Client: Which surface does this minibinder cover? The target is a PAS domain-containing protein from Sphingobacteriaceae.

Target: MNKLSLSEPPTRPRGGIRWKPIGDSGSLDVDPRLMILDIDYTAAKLLNCDQRSVRGYNVWDVLCASLPAYHHQVVNAAITNRERRVIRTRLSGTNVPVFLTVVPKSNGCMNIMVSRIS

Starting binder: SPAGEVDLHRKIEVDEPEEGDPDIRVTFTIEAPPDRLRAADLRNALSVGPSTARYRVSVEDGKIVVRITRPKDDDAADAALNRVFDETERLAQ

The predicted pose of the binder on its target:
Amino acid sequence: MNKLSLSEPPTRPRGGIRWKPIGDSGSLDVDPRLMILDIDYTAAKLLNCDQRSVRGYNVWDVLCASLPAYHHQVVNAAITNRERRVIRTRLSGTNVPVFLTVVPKSNGCMNIMVSRIS
Amino acid sequence: SPAGEVDLHRKIEVDEPEEGDPDIRVTFTIEAPPDRLRAADLRNALSVGPSTARYRVSVEDGKIVVRITRPKDDDAADAALNRVFDETERLAQ
């Protein structure tokens, strides 16, 4: 290392890509064991779950209740294999069309966004 | 901002098939730092290989706009969307 500026941010390693929606979306954060760390109000409303009580639950148990069966395999695979993926689907209880975006983070956590399709 | 990470903002608009036109149309809009992603590079990347979808890449109001036509069904549309994500991530790294 040729300088004192190993302080942030380094210019040599390249970081990851974070996809953000234009406009509001619901999101939830998941730890490396696939347990929900946090969920915002919009995501909890869309997924028909209690925002206060889902922390610590396995994220798949919450998602499969809201997803149609024909998308279970592809979404579950993206989560368990930690793959960046965008899946167009419909929430099964309300038939609301959404994009489900799975975004792994470099720290082993994962962000999942639920965005209504207009 | 986190070291080495970049935020890419996106909007995806899907027009369902209409009478007499069975094809799904998708507009994928990307806001990216200009030094991390150029529209020409994305256009070239999407032009390679066999495709059941057609991609048109332009710059509108400083944003990269990818128009996707010809996906015949949801699976083809999903594949095309994922390809745009994959190529964009590869190029922006």
């Amino acid at each position: 290392m040729n300088k004192l500026s190993l302080s942030e941010p380094p210019t040599r390693p390249r970081g990851g890509i974070r996809w953000k929606p234009i406009g509001d979306s619901g999101s939830l954060d998941v730890d490396p064991r696939l347990m929900i760390l946090d969920i915002d109000y919009t995501a909890a409303k869309l997924l028909n779950c209690d925002q206060r009580s889902v922390r610590g639950y396995n994220v798949w148990d919450v998602l499969c209740a809201s997803l149609p069966a024909y998308h279970h395999q592809v979404v579950n695979a993206a989560i368990t294999n930690r793959e960046r993926r965008v899946i167009r689907t419909r929430l099964s209880g309300t038939n609301v069309p959404v994009f489900l975006t799975v975004v792994p983070k470099s720290n082993g956590c994962m962000n999942i966004m639920v965005s209504r399709i207009s | 901002s986190p070291a080495g990470e970049v935020d890419l903002h996106r909007k995806i608009e899907v027009d369902e098939p209409e009478e007499g036109d069975p094809d799904i149309r998708v507009t994928f809009t990307i806001e990216a730092p200009p030094d991390r992603l150029r529209a020409a590079d994305l256009r070239n990347a999407l032009s390679v290989g066999p495709s059941t979808a057609r991609y048109r890449v332009s710059v509108e109001d400083g944003k990269i706009v990818v128009r996707i036509t010809r996906p015949k069904d949801d699976d083809a549309a999903d594949a095309a969307l994922n390809r745009v994500f994959d190529e964009t991530e590869r190029l922006a790294q």

Consultant: Mainly a patch of strands. The binder's first strand pairs with the target's backbone from G16 to I22, while its second helix lies against target I17, W19, R84, V86 and F99. All structures and binding effects here are computed, not measured.

Client: How does V14Q, in the binder's first strand, alter recognition of the target?

Consultant: Predicted recognition improves. Valine rests on target F99; glutamine keeps that contact and hydrogen-bonds to target R88. Its longer, polar side chain may suit this border between ring and charge, although binder E16 loses its salt bridge to R88. This becomes the running best.

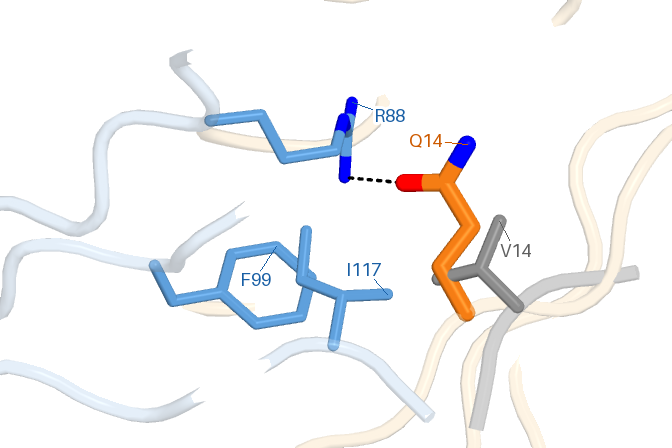
V14Q near target R88, F99 and I117, with the old side chain gray, the new one orange and target residues blue. Dashes in these pictures mark polar contacts in a single prediction; the text counts only contacts that most of the models share.

Client: Characterise the binding of F28L+D75I.

Consultant: Greatly improved in the prediction, so both changes carry forward. In the second strand, L28 gives up phenylalanine's contact with target W19. In a loop, D75 only grazes target R85, whereas the backbones of I75 and neighbouring A76 hydrogen-bond to target R88, which Q14 releases. The loop may settle better, but neither change is isolated.

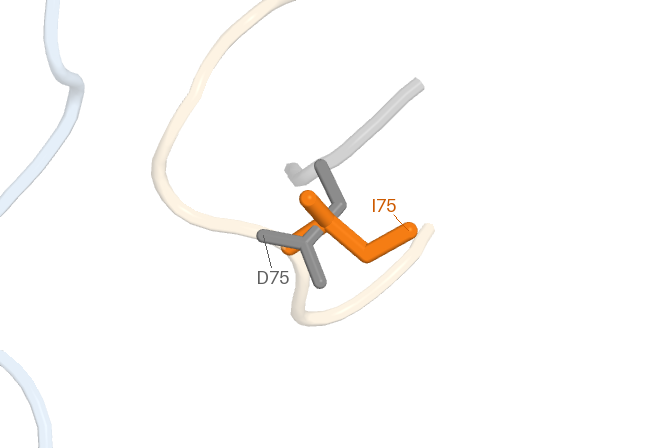
D75I, with the old binder superimposed on the new pose and no target residue near enough to draw.

Client: What does I75V do to the interaction?

Consultant: It is predicted to loosen it sharply. Binder positions 75 and 76 both lose their hydrogen bonds to target R88. Valine offers the same backbone groups, so isoleucine's extra bulk probably helps position the loop.

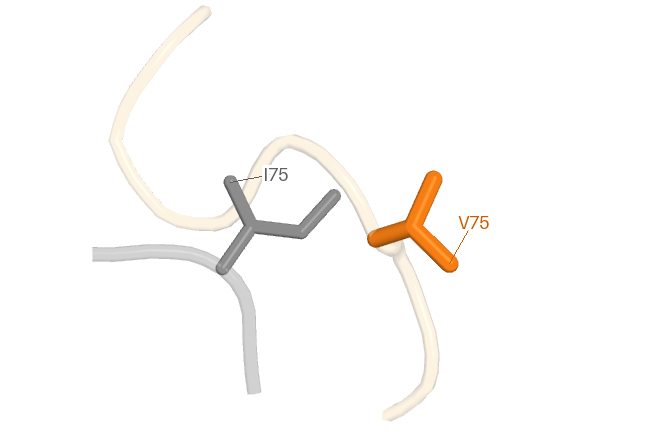
I75V, with the old binder superimposed on the new pose and no target residue within drawing range.

Client: Does D78H+A92S help or hurt?

Consultant: It hurts badly in the model. Both sit in the binder's second helix, D78 brushing target V86 and R88, and A92 brushing target I17. The mutant has no reliable placement, so the contacts cannot say why.

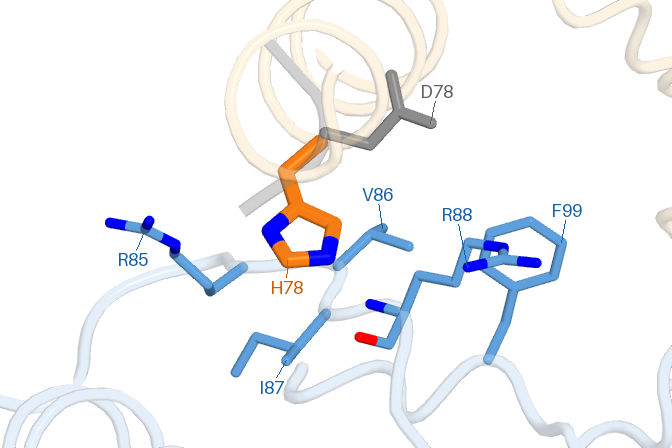
D78H beside target V86, I87 and R88.

Client: How does Q14I+R36Q affect recognition?

Consultant: Predicted recognition worsens greatly, and the binding position becomes uncertain. Binder Q14 lies against target I117 in the running best, while loop residue R36 has no stable partner. Losing glutamine's polar tip may matter, but either change could be responsible.

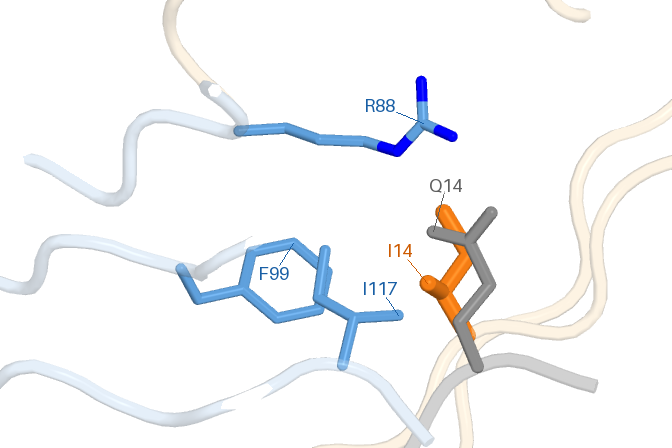
Q14I near target R88, F99 and I117.

Client: How would you characterise D7S+F85Y?

Consultant: Predicted binding is severely impaired, with no dependable pose. Serine removes the first strand's salt bridge from D7 to target R18. Tyrosine adds a hydroxyl where helix residue F85 nestles against target W19, R84 and V86. Either could be costly.

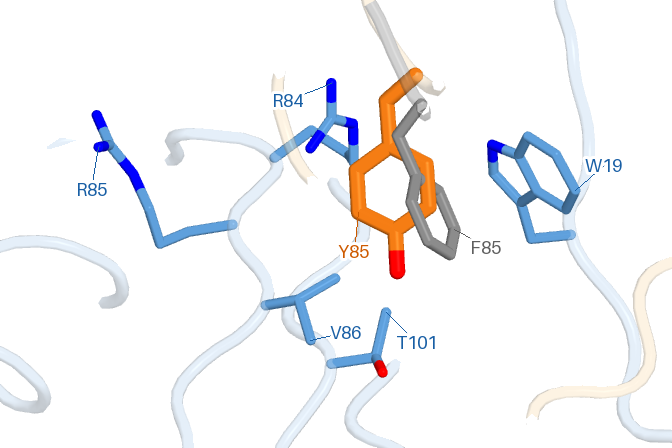
F85Y near target W19, R84 and V86, with the mutant superimposed on the earlier pose.

Client: What happens to the interaction with Q93Y?

Consultant: It loosens greatly, by prediction. The binder's terminal glutamine sits against target I17, whereas tyrosine merely skims I17 and the preceding loop. The ring seems to find no snug site.

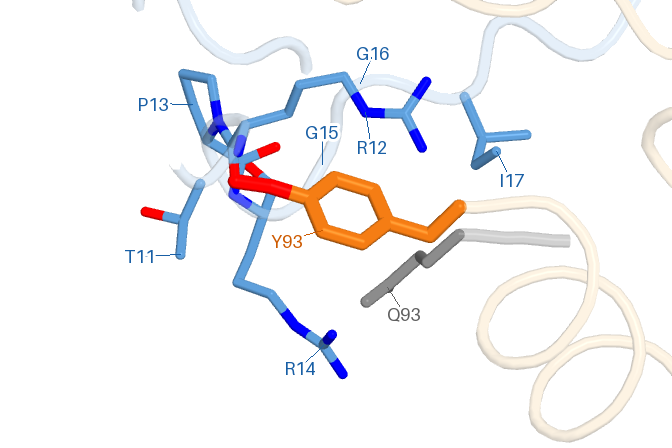
Q93Y near target R12, R14, G16 and I17.

Client: Does S1L+D78N help or hurt?

Consultant: It is expected to hurt badly, leaving no trustworthy pose. Binder S1 has no lasting target contact, and asparagine removes the charge of D78 near target R88. Both mutants lacking that acid fare poorly, which suggests it matters, but each carries another change.

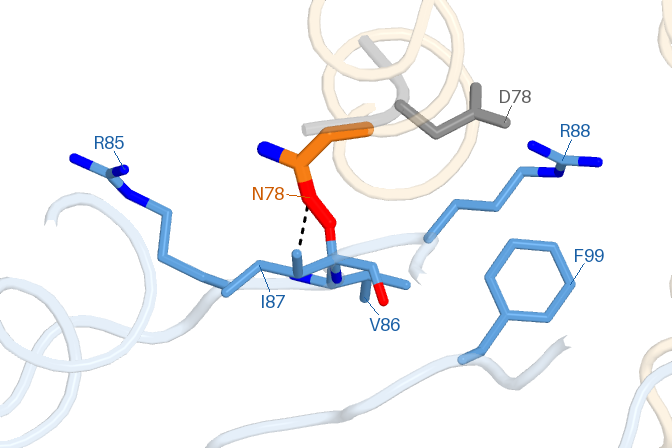
D78N beside target V86, I87 and R88.

Client: How does recognition respond to R10F+K63R?

Consultant: It improves in the prediction, making this the running best. In the first strand, phenylalanine sacrifices arginine's hydrogen bonds to target T101 and S115 but keeps the backbone pairing. It presses against target W19, K20, P21, T101 and M113, a largely nonpolar setting that plausibly suits a ring.

In the fourth strand, R63 reaches target I22, which lysine does not steadily touch. Binder D78 also gains a hydrogen bond to the backbone of target R88, while I75 loses its own bond to R88. Credit cannot be divided between the changes.

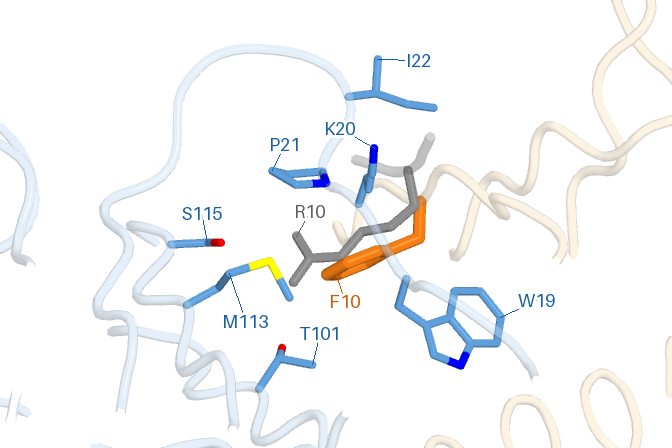
R10F among target W19, P21, T101 and M113.

Client: Characterise the binding of D7N.

Consultant: Impaired, in the model. Binder D7 forms salt bridges with target R18 and K20; asparagine only leans on K20. Their shapes are similar, so the missing charge is the likely cause.

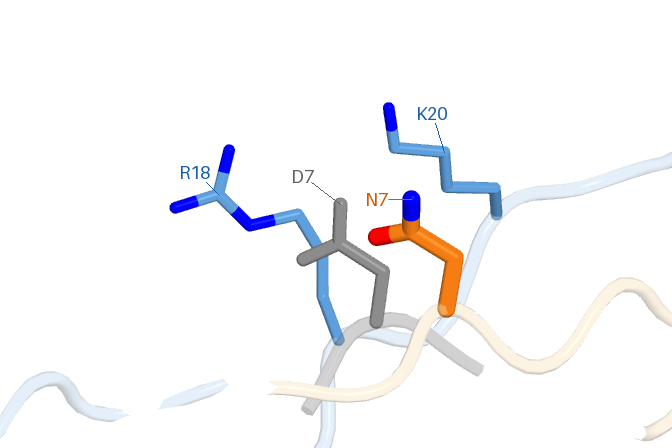
D7N beside target R18 and K20.

Client: What does F10Q do to the interaction?

Consultant: The computed interaction loosens sharply. Glutamine preserves the backbone pairing and the contact with target W19, but loses the packing against target K20, P21, T101 and M113. Strand pairing apparently needs support from a side chain that fills this pocket.

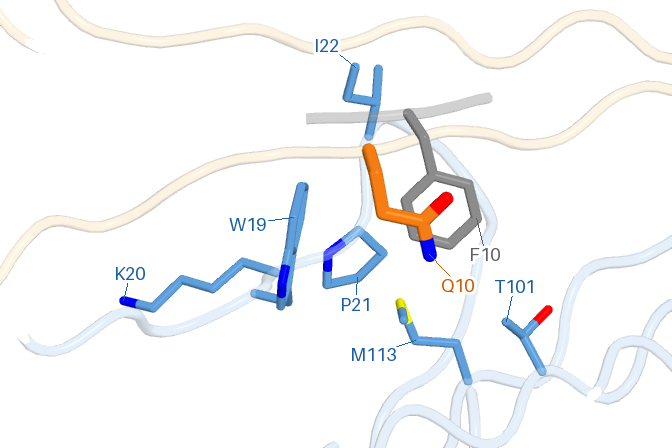
F10Q among target W19, P21, T101 and M113.

Client: Does F10Q+L81I help or hurt?

Consultant: The prediction says it hurts badly. Q10 sheds the same packing, and in the second helix, isoleucine loses leucine's hold on target V86 and F99. Since F10Q alone is so damaging, the cost of L81I is unclear.

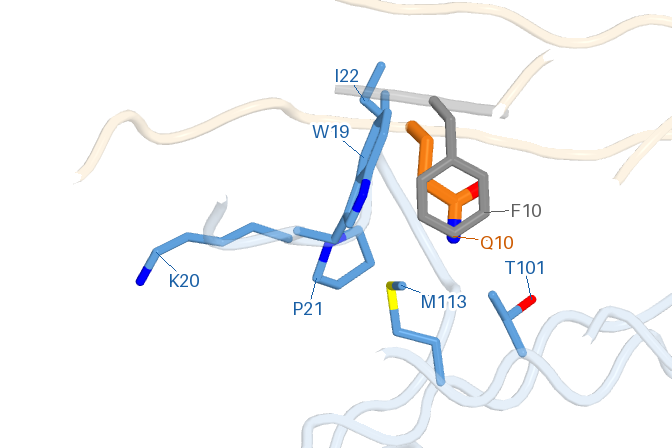
F10Q in the double mutant, near target W19, T101 and M113.

Client: How does P2G+K11Y alter recognition?

Consultant: Predicted recognition is much worse. Binder position 2 stays free of the target, and Y11, in the first strand, touches target I22 as lysine does. Binder I12 slips off target V86, but the contacts hardly explain so large a drop.

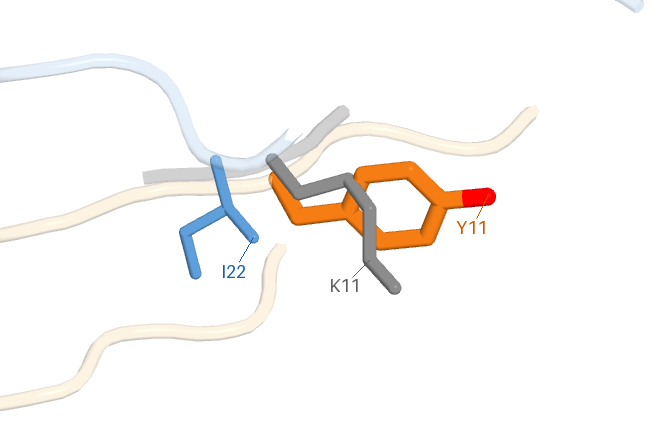
K11Y beside target I22.

Client: How would you describe binding with L81E+R90Y?

Consultant: Heavily impaired, as modelled. E81 trades leucine's contacts with target V86 and F99 for a salt bridge to target R88. Further along the helix, Y90 meets target R12, where arginine has no regular partner. A charge probably fits poorly beside that greasy patch, though the changes are not separated.

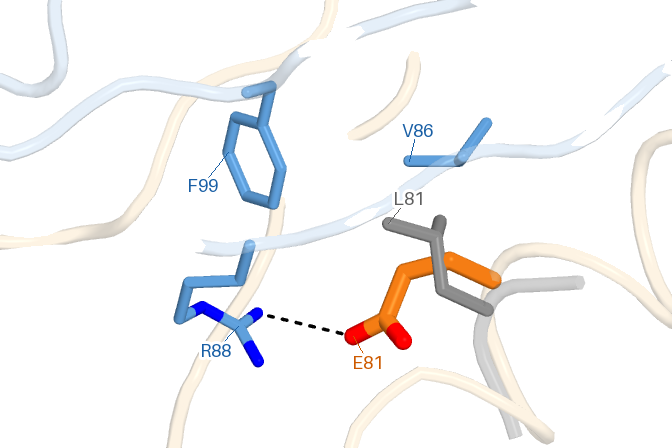
L81E near target V86, R88 and F99.

Client: What does E89A+A92I do to the interaction?

Consultant: It is predicted to loosen it. Helix residue E89 hydrogen-bonds to target W19 and forms a salt bridge with target R84; alanine only touches W19. I92 meets target I17 more fully than alanine does, but that seemingly fails to repay the lost bonds.

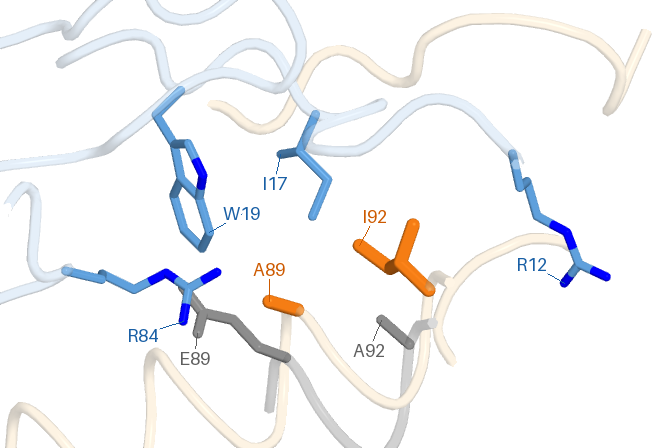
E89A+A92I near target I17, W19 and R84.

Client: Does F10W+D86L help or hurt?

Consultant: It hurts greatly in the prediction. Tryptophan retains target W19, T101 and M113 but loses phenylalanine's packing on K20 and P21. In the helix, leucine replaces the salt bridge from D86 to target R84 with simple contact. An oversized ring, a lost charge or both may be responsible.

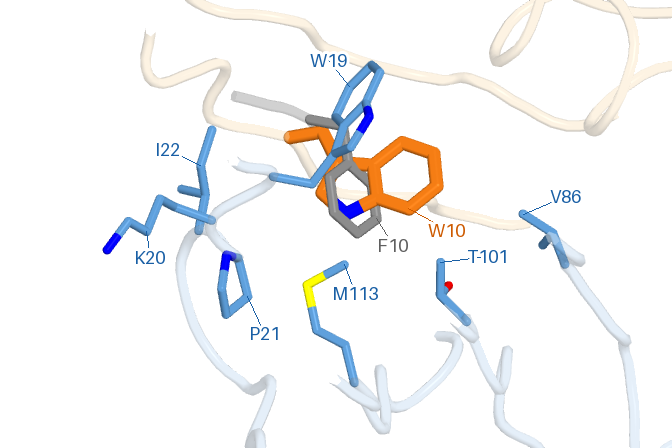
F10W among target W19, P21, T101 and M113.

Client: How does R70A affect recognition?

Consultant: Predicted recognition is essentially unchanged. Alanine removes a positive charge in the binder's fourth strand near target R88, and binder D74 gains a salt bridge to R88. That looks favourable, so the contacts leave the tie unexplained. The running best stays.

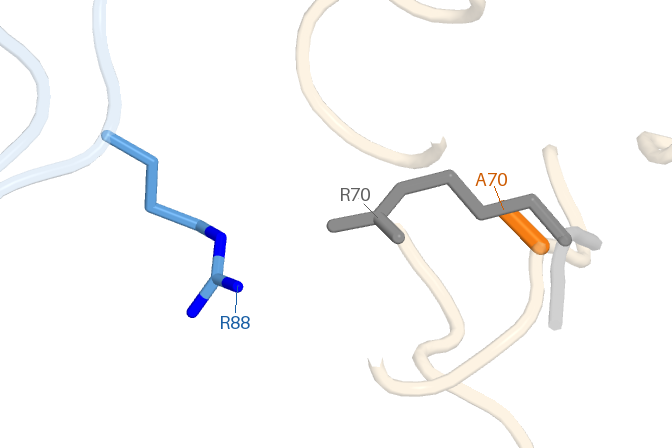
R70A near target R88.

Client: Which design is best overall?

Consultant: The one carrying R10F+V14Q+F28L+K63R+D75I. It is predicted to bind far better than the start, with a confidently modelled interface.

Final binder: SPAGEVDLHFKIEQDEPEEGDPDIRVTLTIEAPPDRLRAADLRNALSVGPSTARYRVSVEDGRIVVRITRPKDDIAADAALNRVFDETERLAQ

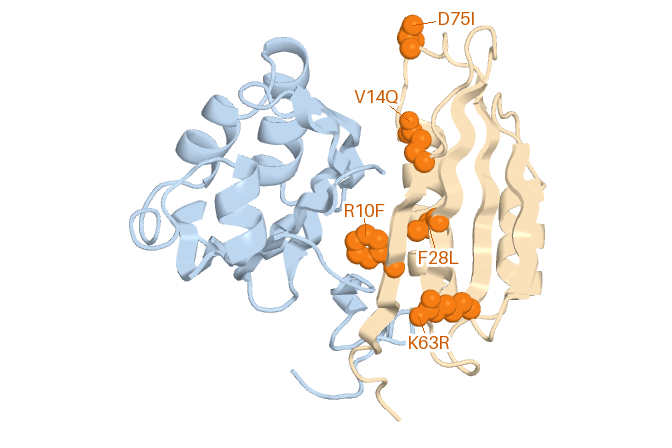
The final complex, with the target pale blue, the binder pale orange and side chains that differ from the start as orange spheres.

Client: What does this target want from a binder?

Consultant: The predictions favor a strand, binder positions 6 to 10, paired with target G16 to I22. It needs an acid at 7 facing target R18 and K20, and phenylalanine at 10 filling the pocket of target W19, P21, T101 and M113. In the binder's loop, isoleucine is preferred to valine at 75, perhaps for shape.

The helix evidence is less direct because those changes come in pairs. It favors leucine at 81 and phenylalanine at 85 over target V86, F99 and W19, with acids at 86 and 89 facing target R84 and aspartate at 78 near target R88.

The predictions argue against neutralising these acids, putting glutamine at 10 or ending with tyrosine at 93. They also discourage trading nonpolar packing for a salt bridge, since a new contact alone does not ensure better predicted binding.